Side-chain swaps in a minibinder for a Hallella bergensis pyrophosphokinase

The target is 2-amino-4-hydroxy-6-hydroxymethyldihydropteridine pyrophosphokinase from Hallella bergensis.

Target sequence: MNKYSVILCLGSNVDQADHIDYARRILSERFDNVRLTRNLWTEPVGPSPARYLNCLAAFDTKLSYSDLNSMLKGIEREMGRNAEDKAEHLVKIDIDILKYDHTPYHLQDWERSYVKQLMKEIRGNYNS

Starting binder: GIEEIEELAENFMEMLAFFMEEVEEEEEEEEDEEEKEEKKAEIILKVLVYYVKRLAEKIQEMEKEEKAQ

This is the structural model for those sequences.
Amino acid sequence: MNKYSVILCLGSNVDQADHIDYARRILSERFDNVRLTRNLWTEPVGPSPARYLNCLAAFDTKLSYSDLNSMLKGIEREMGRNAEDKAEHLVKIDIDILKYDHTPYHLQDWERSYVKQLMKEIRGNYNS
Amino acid sequence: GIEEIEELAENFMEMLAFFMEEVEEEEEEEEDEEEKEEKKAEIILKVLVYYVKRLAEKIQEMEKEEKAQ
Repeated sequence: MNKYSVILCLGSNVDQADHIDYARRILSERFDNVRLTRNLWTEPVGPSPARYLNCLAAFDTKLSYSDLNSMLKGIEREMGRNAEDKAEHLVKIDIDILKYDHTPYHLQDWERSYVKQLMKEIRGNYNS
Repeated sequence: GIEEIEELAENFMEMLAFFMEEVEEEEEEEEDEEEKEEKKAEIILKVLVYYVKRLAEKIQEMEKEEKAQ
């Protein structure tokens, strides 16, 4: 089968639990066999009025990178991403592709301790 | 300092090992050897370029700190 392994990072710094829960549910509805990690509170790297809540999601997809990215950006917009929030450094939801197929993205995120910690949950589910 | 550079090198090796392990595991299923080698090369280059940039930035920070003292 031509399926591609994907790892996503979800993040929110406003109404964090509600936004993360909603995004997790949408991903589980749109993709098959989505593996979700627990949520972790993290300190922001850039300007942010509040802490982030983060989790990782892993699944296999037949979508190209471009189609996957477009779908994820669509979810961000559906959840209310707007210019006023951006000016205040508020993030209702960010959904970033950390890995597609074998290609890594956002390498600065891979160095963060929460990513390394949550990745253990993903690897255990896949390689056990 | 030197400890920070050593830590950066360890992070580089750790990240490289992680992504190479993923490619090795898939190698047994369906890709031909040439395609897998191209994927490995792409990953190595991407990770290397990232860490070379990180190293250069760290060296410049250390030089600026010496001048500021």

All structures and outcomes here come from a prediction model rather than measurement, and real binding may differ.

Q: What comes of swapping the binder's Phe18 to Ile in helix 1 and Glu26 to Lys in the loop?

A: Predicted affinity holds about level, so neither swap is kept. Phe18 rests against the target's Trp110, Met119 and Arg123, while Ile makes no lasting contact. Lys26 gives up the target's His102 but removes a like-charge pairing with its Asp101 and hydrogen bonds to its Tyr126. Losses and gains may cancel.

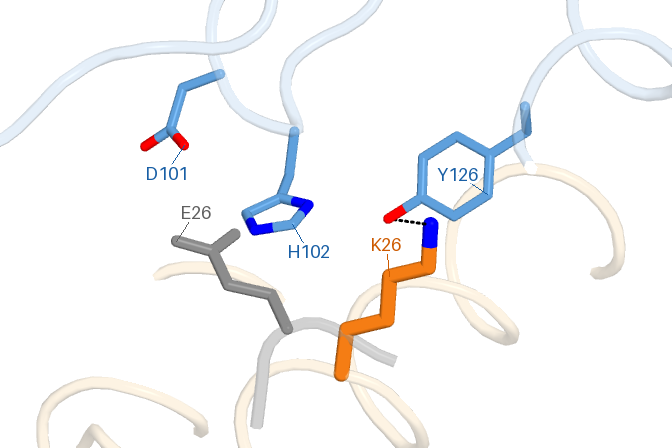
Glu26 to Lys near Asp101, His102 and Tyr126, with the old side chain gray, the new one orange and target residues blue. The close-ups each come from a single predicted structure, whose polar contacts are dashed; the description keeps to bonds found in a majority of the models.

Q: How does Phe19 to Tyr, in helix 1, fare?

A: Predicted affinity falls. Phe19 nestles against the target's Lys99, Pro104 and Trp110, but with Tyr the binder cannot be placed reliably. The added hydroxyl may fit poorly among these largely nonpolar surfaces.

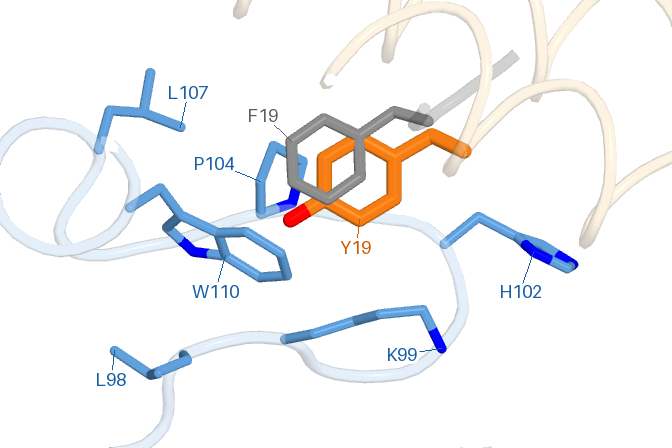
Phe19 to Tyr beside the target's Lys99, Pro104 and Trp110.

Q: What about Lys46 to Leu, in helix 2?

A: There is little change in predicted affinity, and Lys stays. It lies against the target's Thr103. The binder's position with Leu is uncertain, so contacts cannot explain the result.

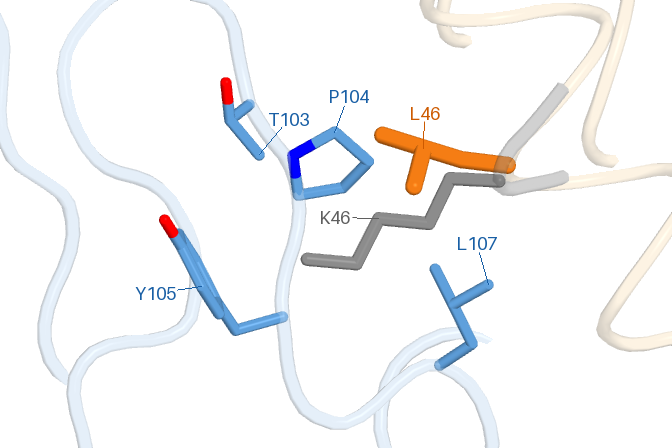
Lys46 to Leu near the target's Thr103 and Pro104.

Q: What if Asn11 to Gln accompanies Phe19 to Tyr in helix 1?

A: Predicted affinity decreases, with no dependable binding arrangement. In the starting binder, Asn11 only grazes the target's Glu111 and Lys116. Tyr19 alone already lowers the prediction, so the longer amide of Gln need not be responsible.

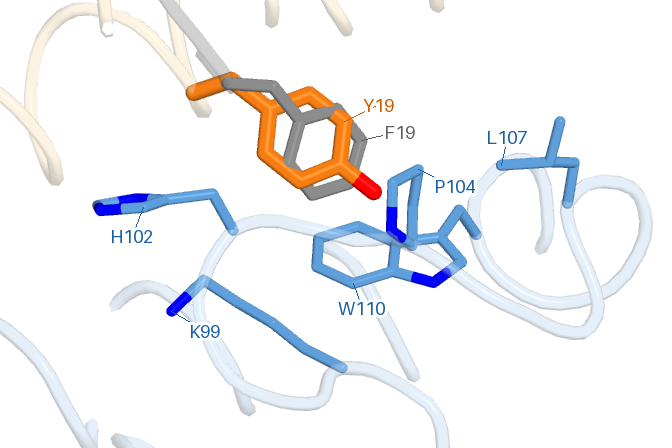
Phe19 to Tyr among the target's Lys99, Pro104 and Trp110.

Q: How do Leu8 to Tyr in helix 1 and Tyr50 to Trp in helix 2 do together?

A: The pair makes predicted affinity fall and leaves the binder's placement in doubt. Leu8 has no regular target contact, whereas Tyr50 lies along the target's Leu107, Gln108 and Glu111 and hydrogen bonds to the last. Both swaps add bulk, and their effects cannot be separated.

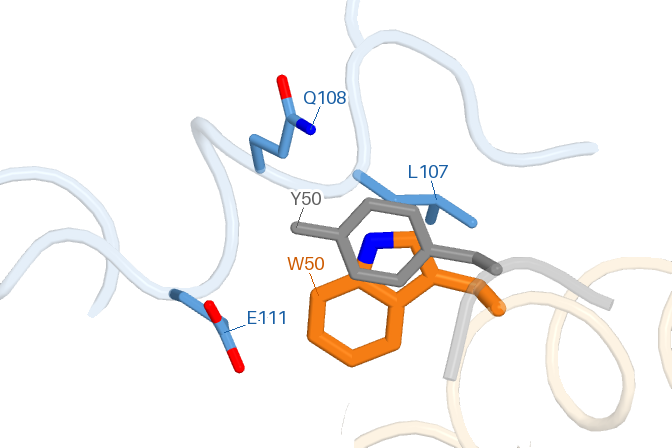
Tyr50 to Trp by the target's Leu107, Gln108 and Glu111.

Q: What follows from Glu22 to Asp in helix 1 with Ile43 to Val in helix 2?

A: Predicted affinity rises, and this becomes the best design so far. Glu22 only brushes the target's Lys99 and His102. Asp22 sits against Lys99, forms salt bridges with it and the target's Arg123, and hydrogen bonds to His102. Val43 touches His102 just as Ile did. The shorter acid may suit this basic patch, though this design cannot divide the credit.

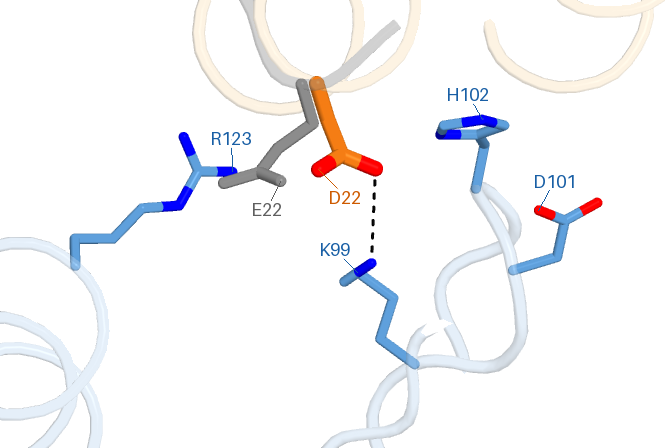
Glu22 to Asp near the target's Lys99, His102 and Arg123.

Q: With those swaps in place, what do Phe18 to Tyr and Tyr50 to Trp do?

A: Predicted affinity is essentially unchanged, and both are set aside. On the target, Tyr18 touches only Trp110, and Trp50 keeps Leu107 and Glu111 but lacks the hydrogen bond. The binder's Lys46 loses the target's Pro104, while its Lys39 and Glu42 pick up the target's Asp101 and Thr103, respectively, perhaps compensating.

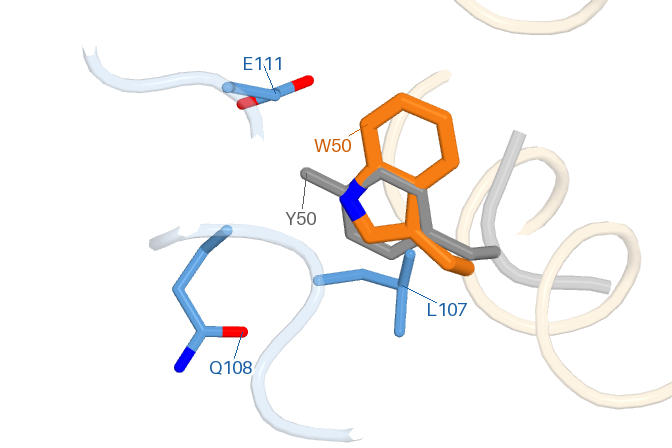
Tyr50 to Trp alongside the target's Leu107, Gln108 and Glu111.

Q: What does Val47 to Leu do in helix 2?

A: Predicted affinity increases sharply, making this the best design so far. Val scarcely reaches the target's Pro104 and Leu107, while the longer Leu settles against Leu107, probably filling a hydrophobic gap. The binder's Phe19 also gains the target's His102, although Met15 loses Leu107 and Tyr50 loses its hydrogen bond to the target's Glu111.

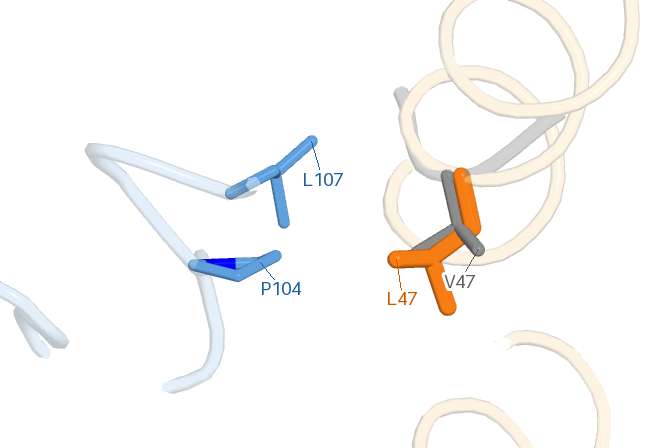
Val47 to Leu facing the target's Pro104 and Leu107.

Q: Further along helix 2, what happens with Tyr51 to Arg?

A: A steep fall in predicted affinity follows. Tyr51 both leans on the target's Glu111 and hydrogen bonds to it. Arg could in principle form a salt bridge, yet it holds no target contact, and the binder's Met15 slips off the target's Trp110. Tyr50 regains its bond to Glu111, but opposite charge seems no substitute for a well-placed ring.

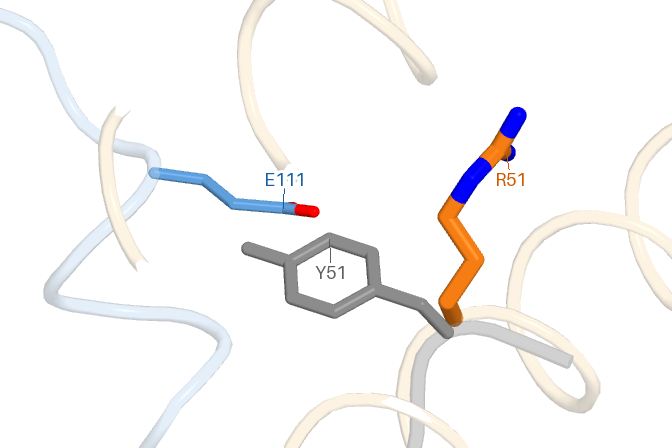
Tyr51 to Arg near the target's Glu111.

Q: How about Phe18 to Met, paired with Lys39 to Asn in helix 2?

A: Predicted affinity decreases. Phe18 now spans the target's Lys99, Trp110, Met119 and Arg123, of which Met keeps only Trp110. Asn39 lies closer against the target's His102, but the binder's Asn11 loses its contacts. Reduced packing at 18 could contribute, although Ile and Tyr also shed contacts there without a net cost in their pairs.

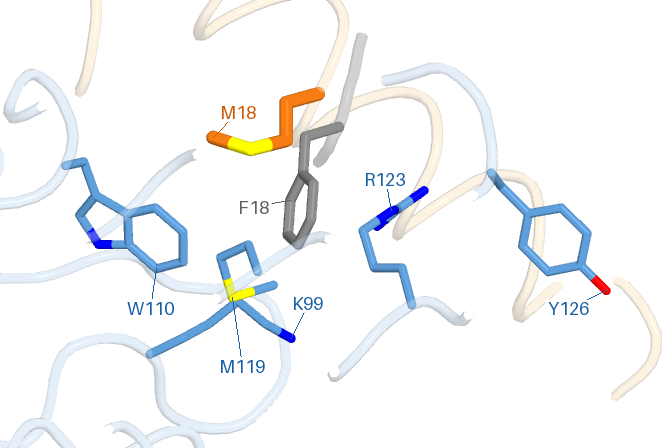
Phe18 to Met among the target's Lys99, Trp110, Met119 and Arg123.

Q: What is the effect of Asp22 to Glu, the starting residue?

A: Predicted affinity falls, so Asp stays. Glu keeps the salt bridge with the target's Lys99 but misses the hydrogen bond to its His102. The binder's Glu14 also loses its salt bridge to the target's Lys116. Both acids carry the same charge, so this lone swap suggests that length matters.

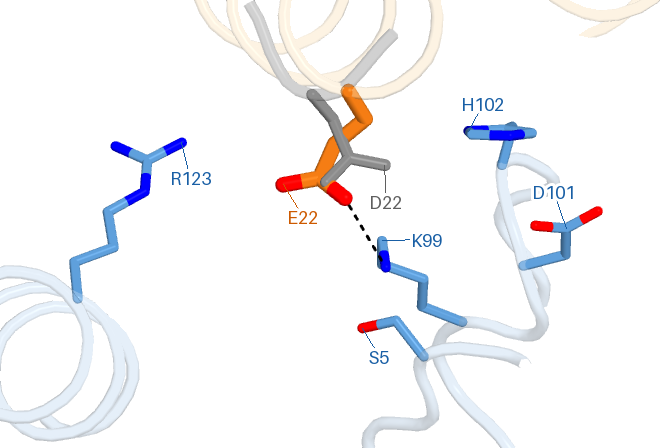
Asp22 to Glu beside the target's Lys99 and His102.

Q: What does Asn11 to Ala do?

A: It brings a decrease in predicted affinity. In the best design so far, Asn11 rests on the target's Glu111 and hydrogen bonds to its Lys116. Ala has no polar group and hardly reaches Glu111, which may outweigh new contacts elsewhere.

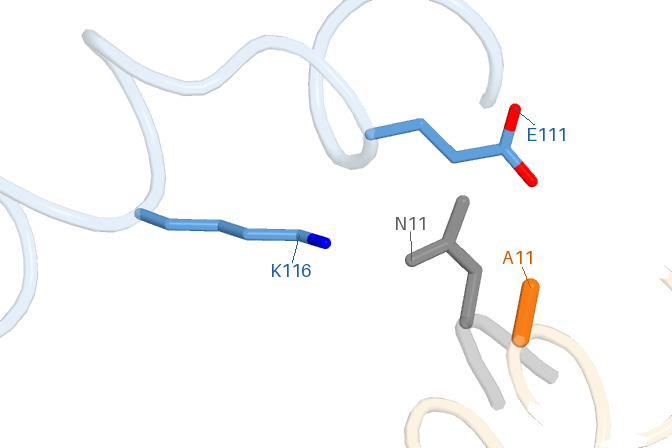
Asn11 to Ala near the target's Glu111 and Lys116.

Q: How does Phe19 to Trp fare alongside Lys39 to Asn?

A: Predicted affinity falls a long way. Trp19 keeps the target's Lys99, Pro104 and Trp110 but loses its His102, which Asn39 now touches. The binder's Lys46 loses a hydrogen bond to the Pro104 backbone. The larger ring may disturb the fit, though Asn39 could share responsibility.

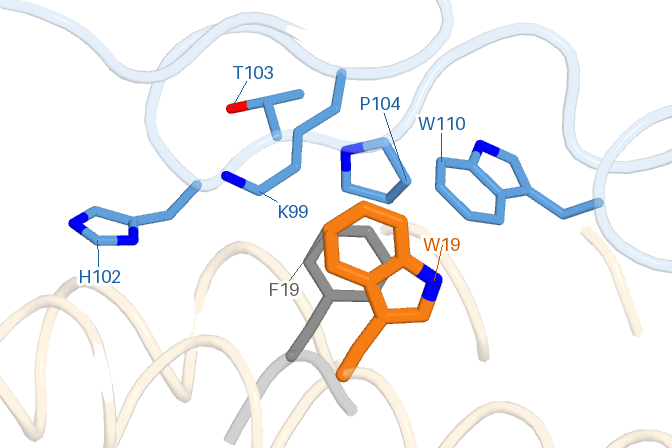
Phe19 to Trp by the target's Lys99, His102, Pro104 and Trp110.

Q: And Phe19 to Asn, on its own?

A: Predicted affinity decreases. Of the ring's target partners, the small polar Asn retains only Pro104. The binder's Lys39 gains hydrogen bonds to the target's Asp101 backbone and Thr103, apparently too little to replace the lost packing.

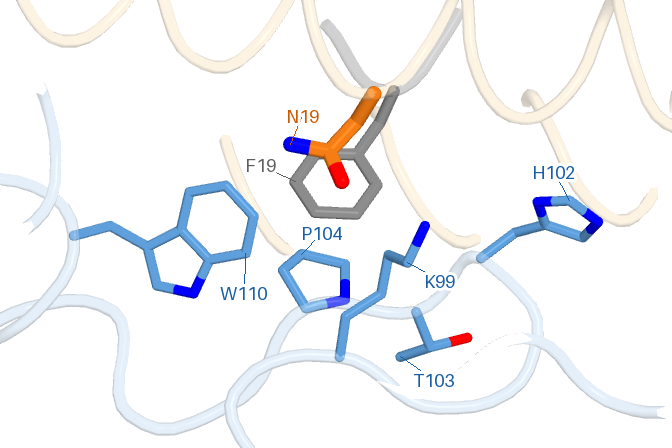
Phe19 to Asn near the target's Lys99, Pro104 and Trp110.

Q: What results from Asn11 to Ser with Glu25 to Asn, both in helix 1?

A: Predicted affinity stays roughly where it is, and neither is kept. Ser11 only skims the target's Glu111 and Lys116, and Asn25 drops a faint contact with its Arg123. The binder's Tyr50 replaces Tyr51 in bonding to Glu111. The contacts do not explain why this pair is tolerated when Ala11 is not.

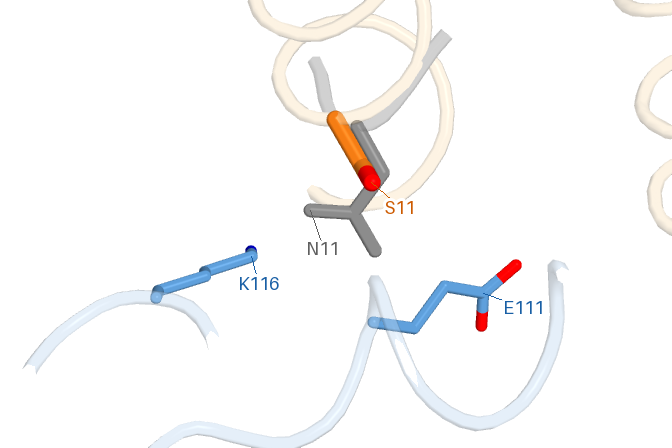
Asn11 to Ser near the target's Glu111 and Lys116.

Q: In the loop, what does Glu28 to Gln do?

A: Predicted affinity hardly moves, and Glu remains. Glu grazes the target's Asn2, and Gln grazes its Asn2 and Lys3. Charge seems to matter little at this fringe.

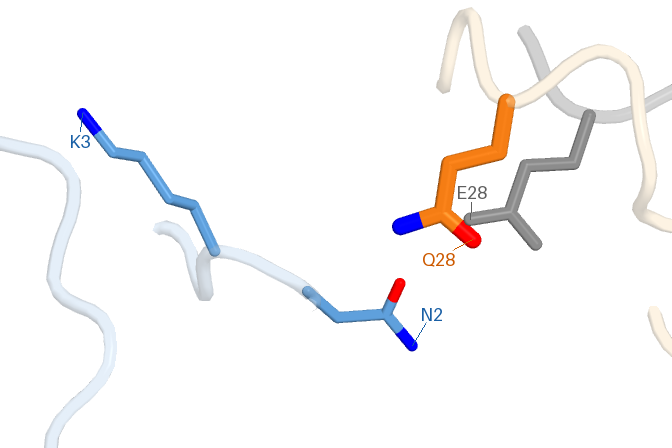
Glu28 to Gln near the target's Asn2 and Lys3.

Q: Also in the loop, what about Glu31 to Leu?

A: Predicted affinity rises, and this is now the best design so far. Neither side chain holds a target contact, so any explanation is indirect. The binder's Glu29 now lies on the target's Tyr4, though close to its like-charged Asp101, and the binder's Lys39 forms a salt bridge with Asp101. Removing a charge may help this acidic loop settle differently.

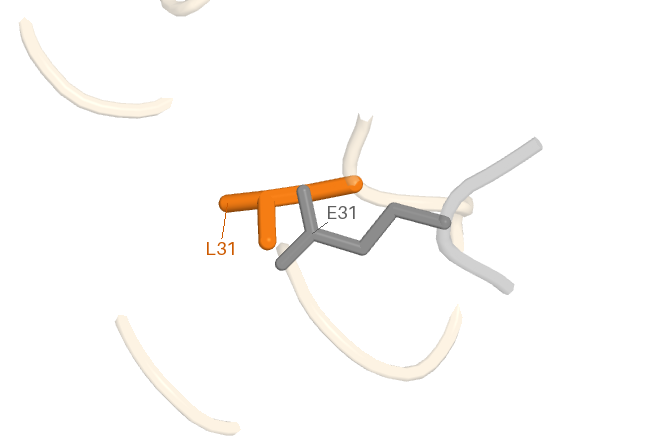
Glu31 to Leu, with no target residue near enough to draw.

Q: What do Lys46 to Met and Tyr50 to His do together?

A: There is a large decrease in predicted affinity. Met46 still touches the target's Thr103 and Pro104 but has no amine to bond to the Pro104 backbone. His50 keeps a hydrogen bond to the target's Glu111, yet no longer rests against it or bonds to the target's Gln108 backbone. These lost anchors may matter, but neither swap is tested alone.

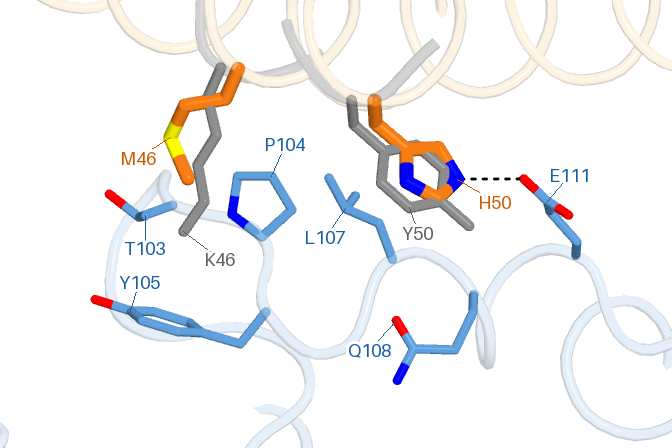
Lys46 to Met and Tyr50 to His along the target's Thr103, Pro104, Leu107, Gln108 and Glu111.

Q: What happens with Phe19 to Ile?

A: Predicted affinity falls sharply. Ile is hydrophobic but touches only the target's Pro104, abandoning its Lys99, His102 and Trp110. Taken with Tyr, Trp and Asn, this suggests the site needs the size and flat, nonpolar shape of Phe.

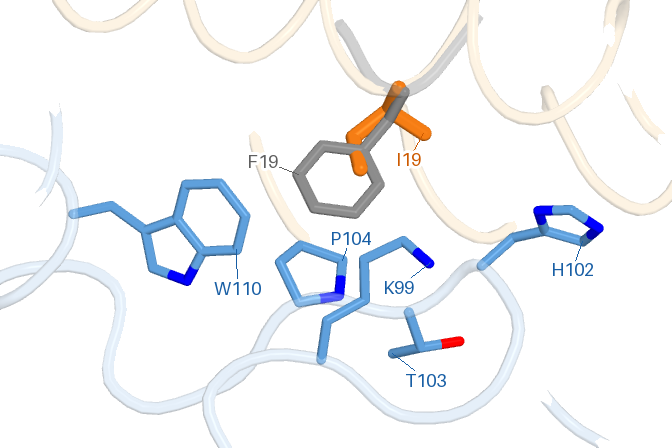
Phe19 to Ile among the target's Lys99, His102, Pro104 and Trp110.

The best design overall carries Glu22 to Asp, Glu31 to Leu, Ile43 to Val and Val47 to Leu. Its predicted affinity is far above the starting binder's, and its interface is modelled with confidence.

Final binder: GIEEIEELAENFMEMLAFFMEDVEEEEEEELDEEEKEEKKAEVILKLLVYYVKRLAEKIQEMEKEEKAQ

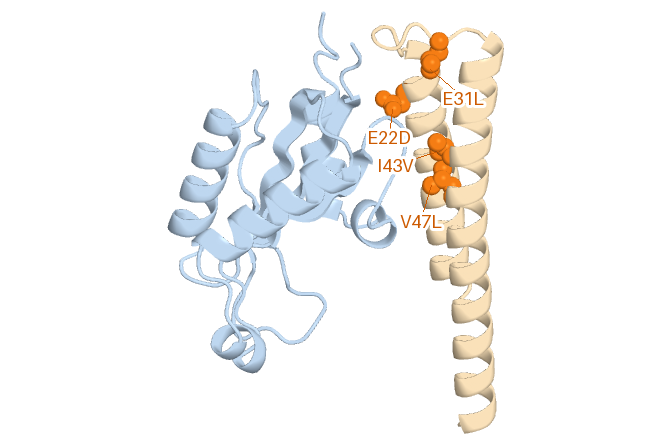
The final complex, with the target pale blue, the binder pale orange and changed side chains as orange spheres.

On helix 1, the predictions favor Phe19 against the target's Lys99, His102, Pro104 and Trp110, with Met15 and Phe18 also covering Trp110, though position 18 appears more forgiving. They favor the short acid Asp22 at the target's Lys99 and His102, and Asn over Ala at 11. The binder's Glu14 and Glu21, never varied, pair with the target's Lys116 and Arg123.

On helix 2, the predictions favor Leu at 47, although its contact with the target's Leu107 is not steady in the final model. Tyr50, Tyr51 and Arg54 gather around the target's Glu111, and Lys46 bonds to its Pro104 backbone. In the loop, Leu is preferred to Glu at 31. The swaps to avoid are Tyr, Asn or Ile at 19, Trp19 with Asn39, Met18 with Asn39, Glu at 22, Arg at 51, and Met46 with His50.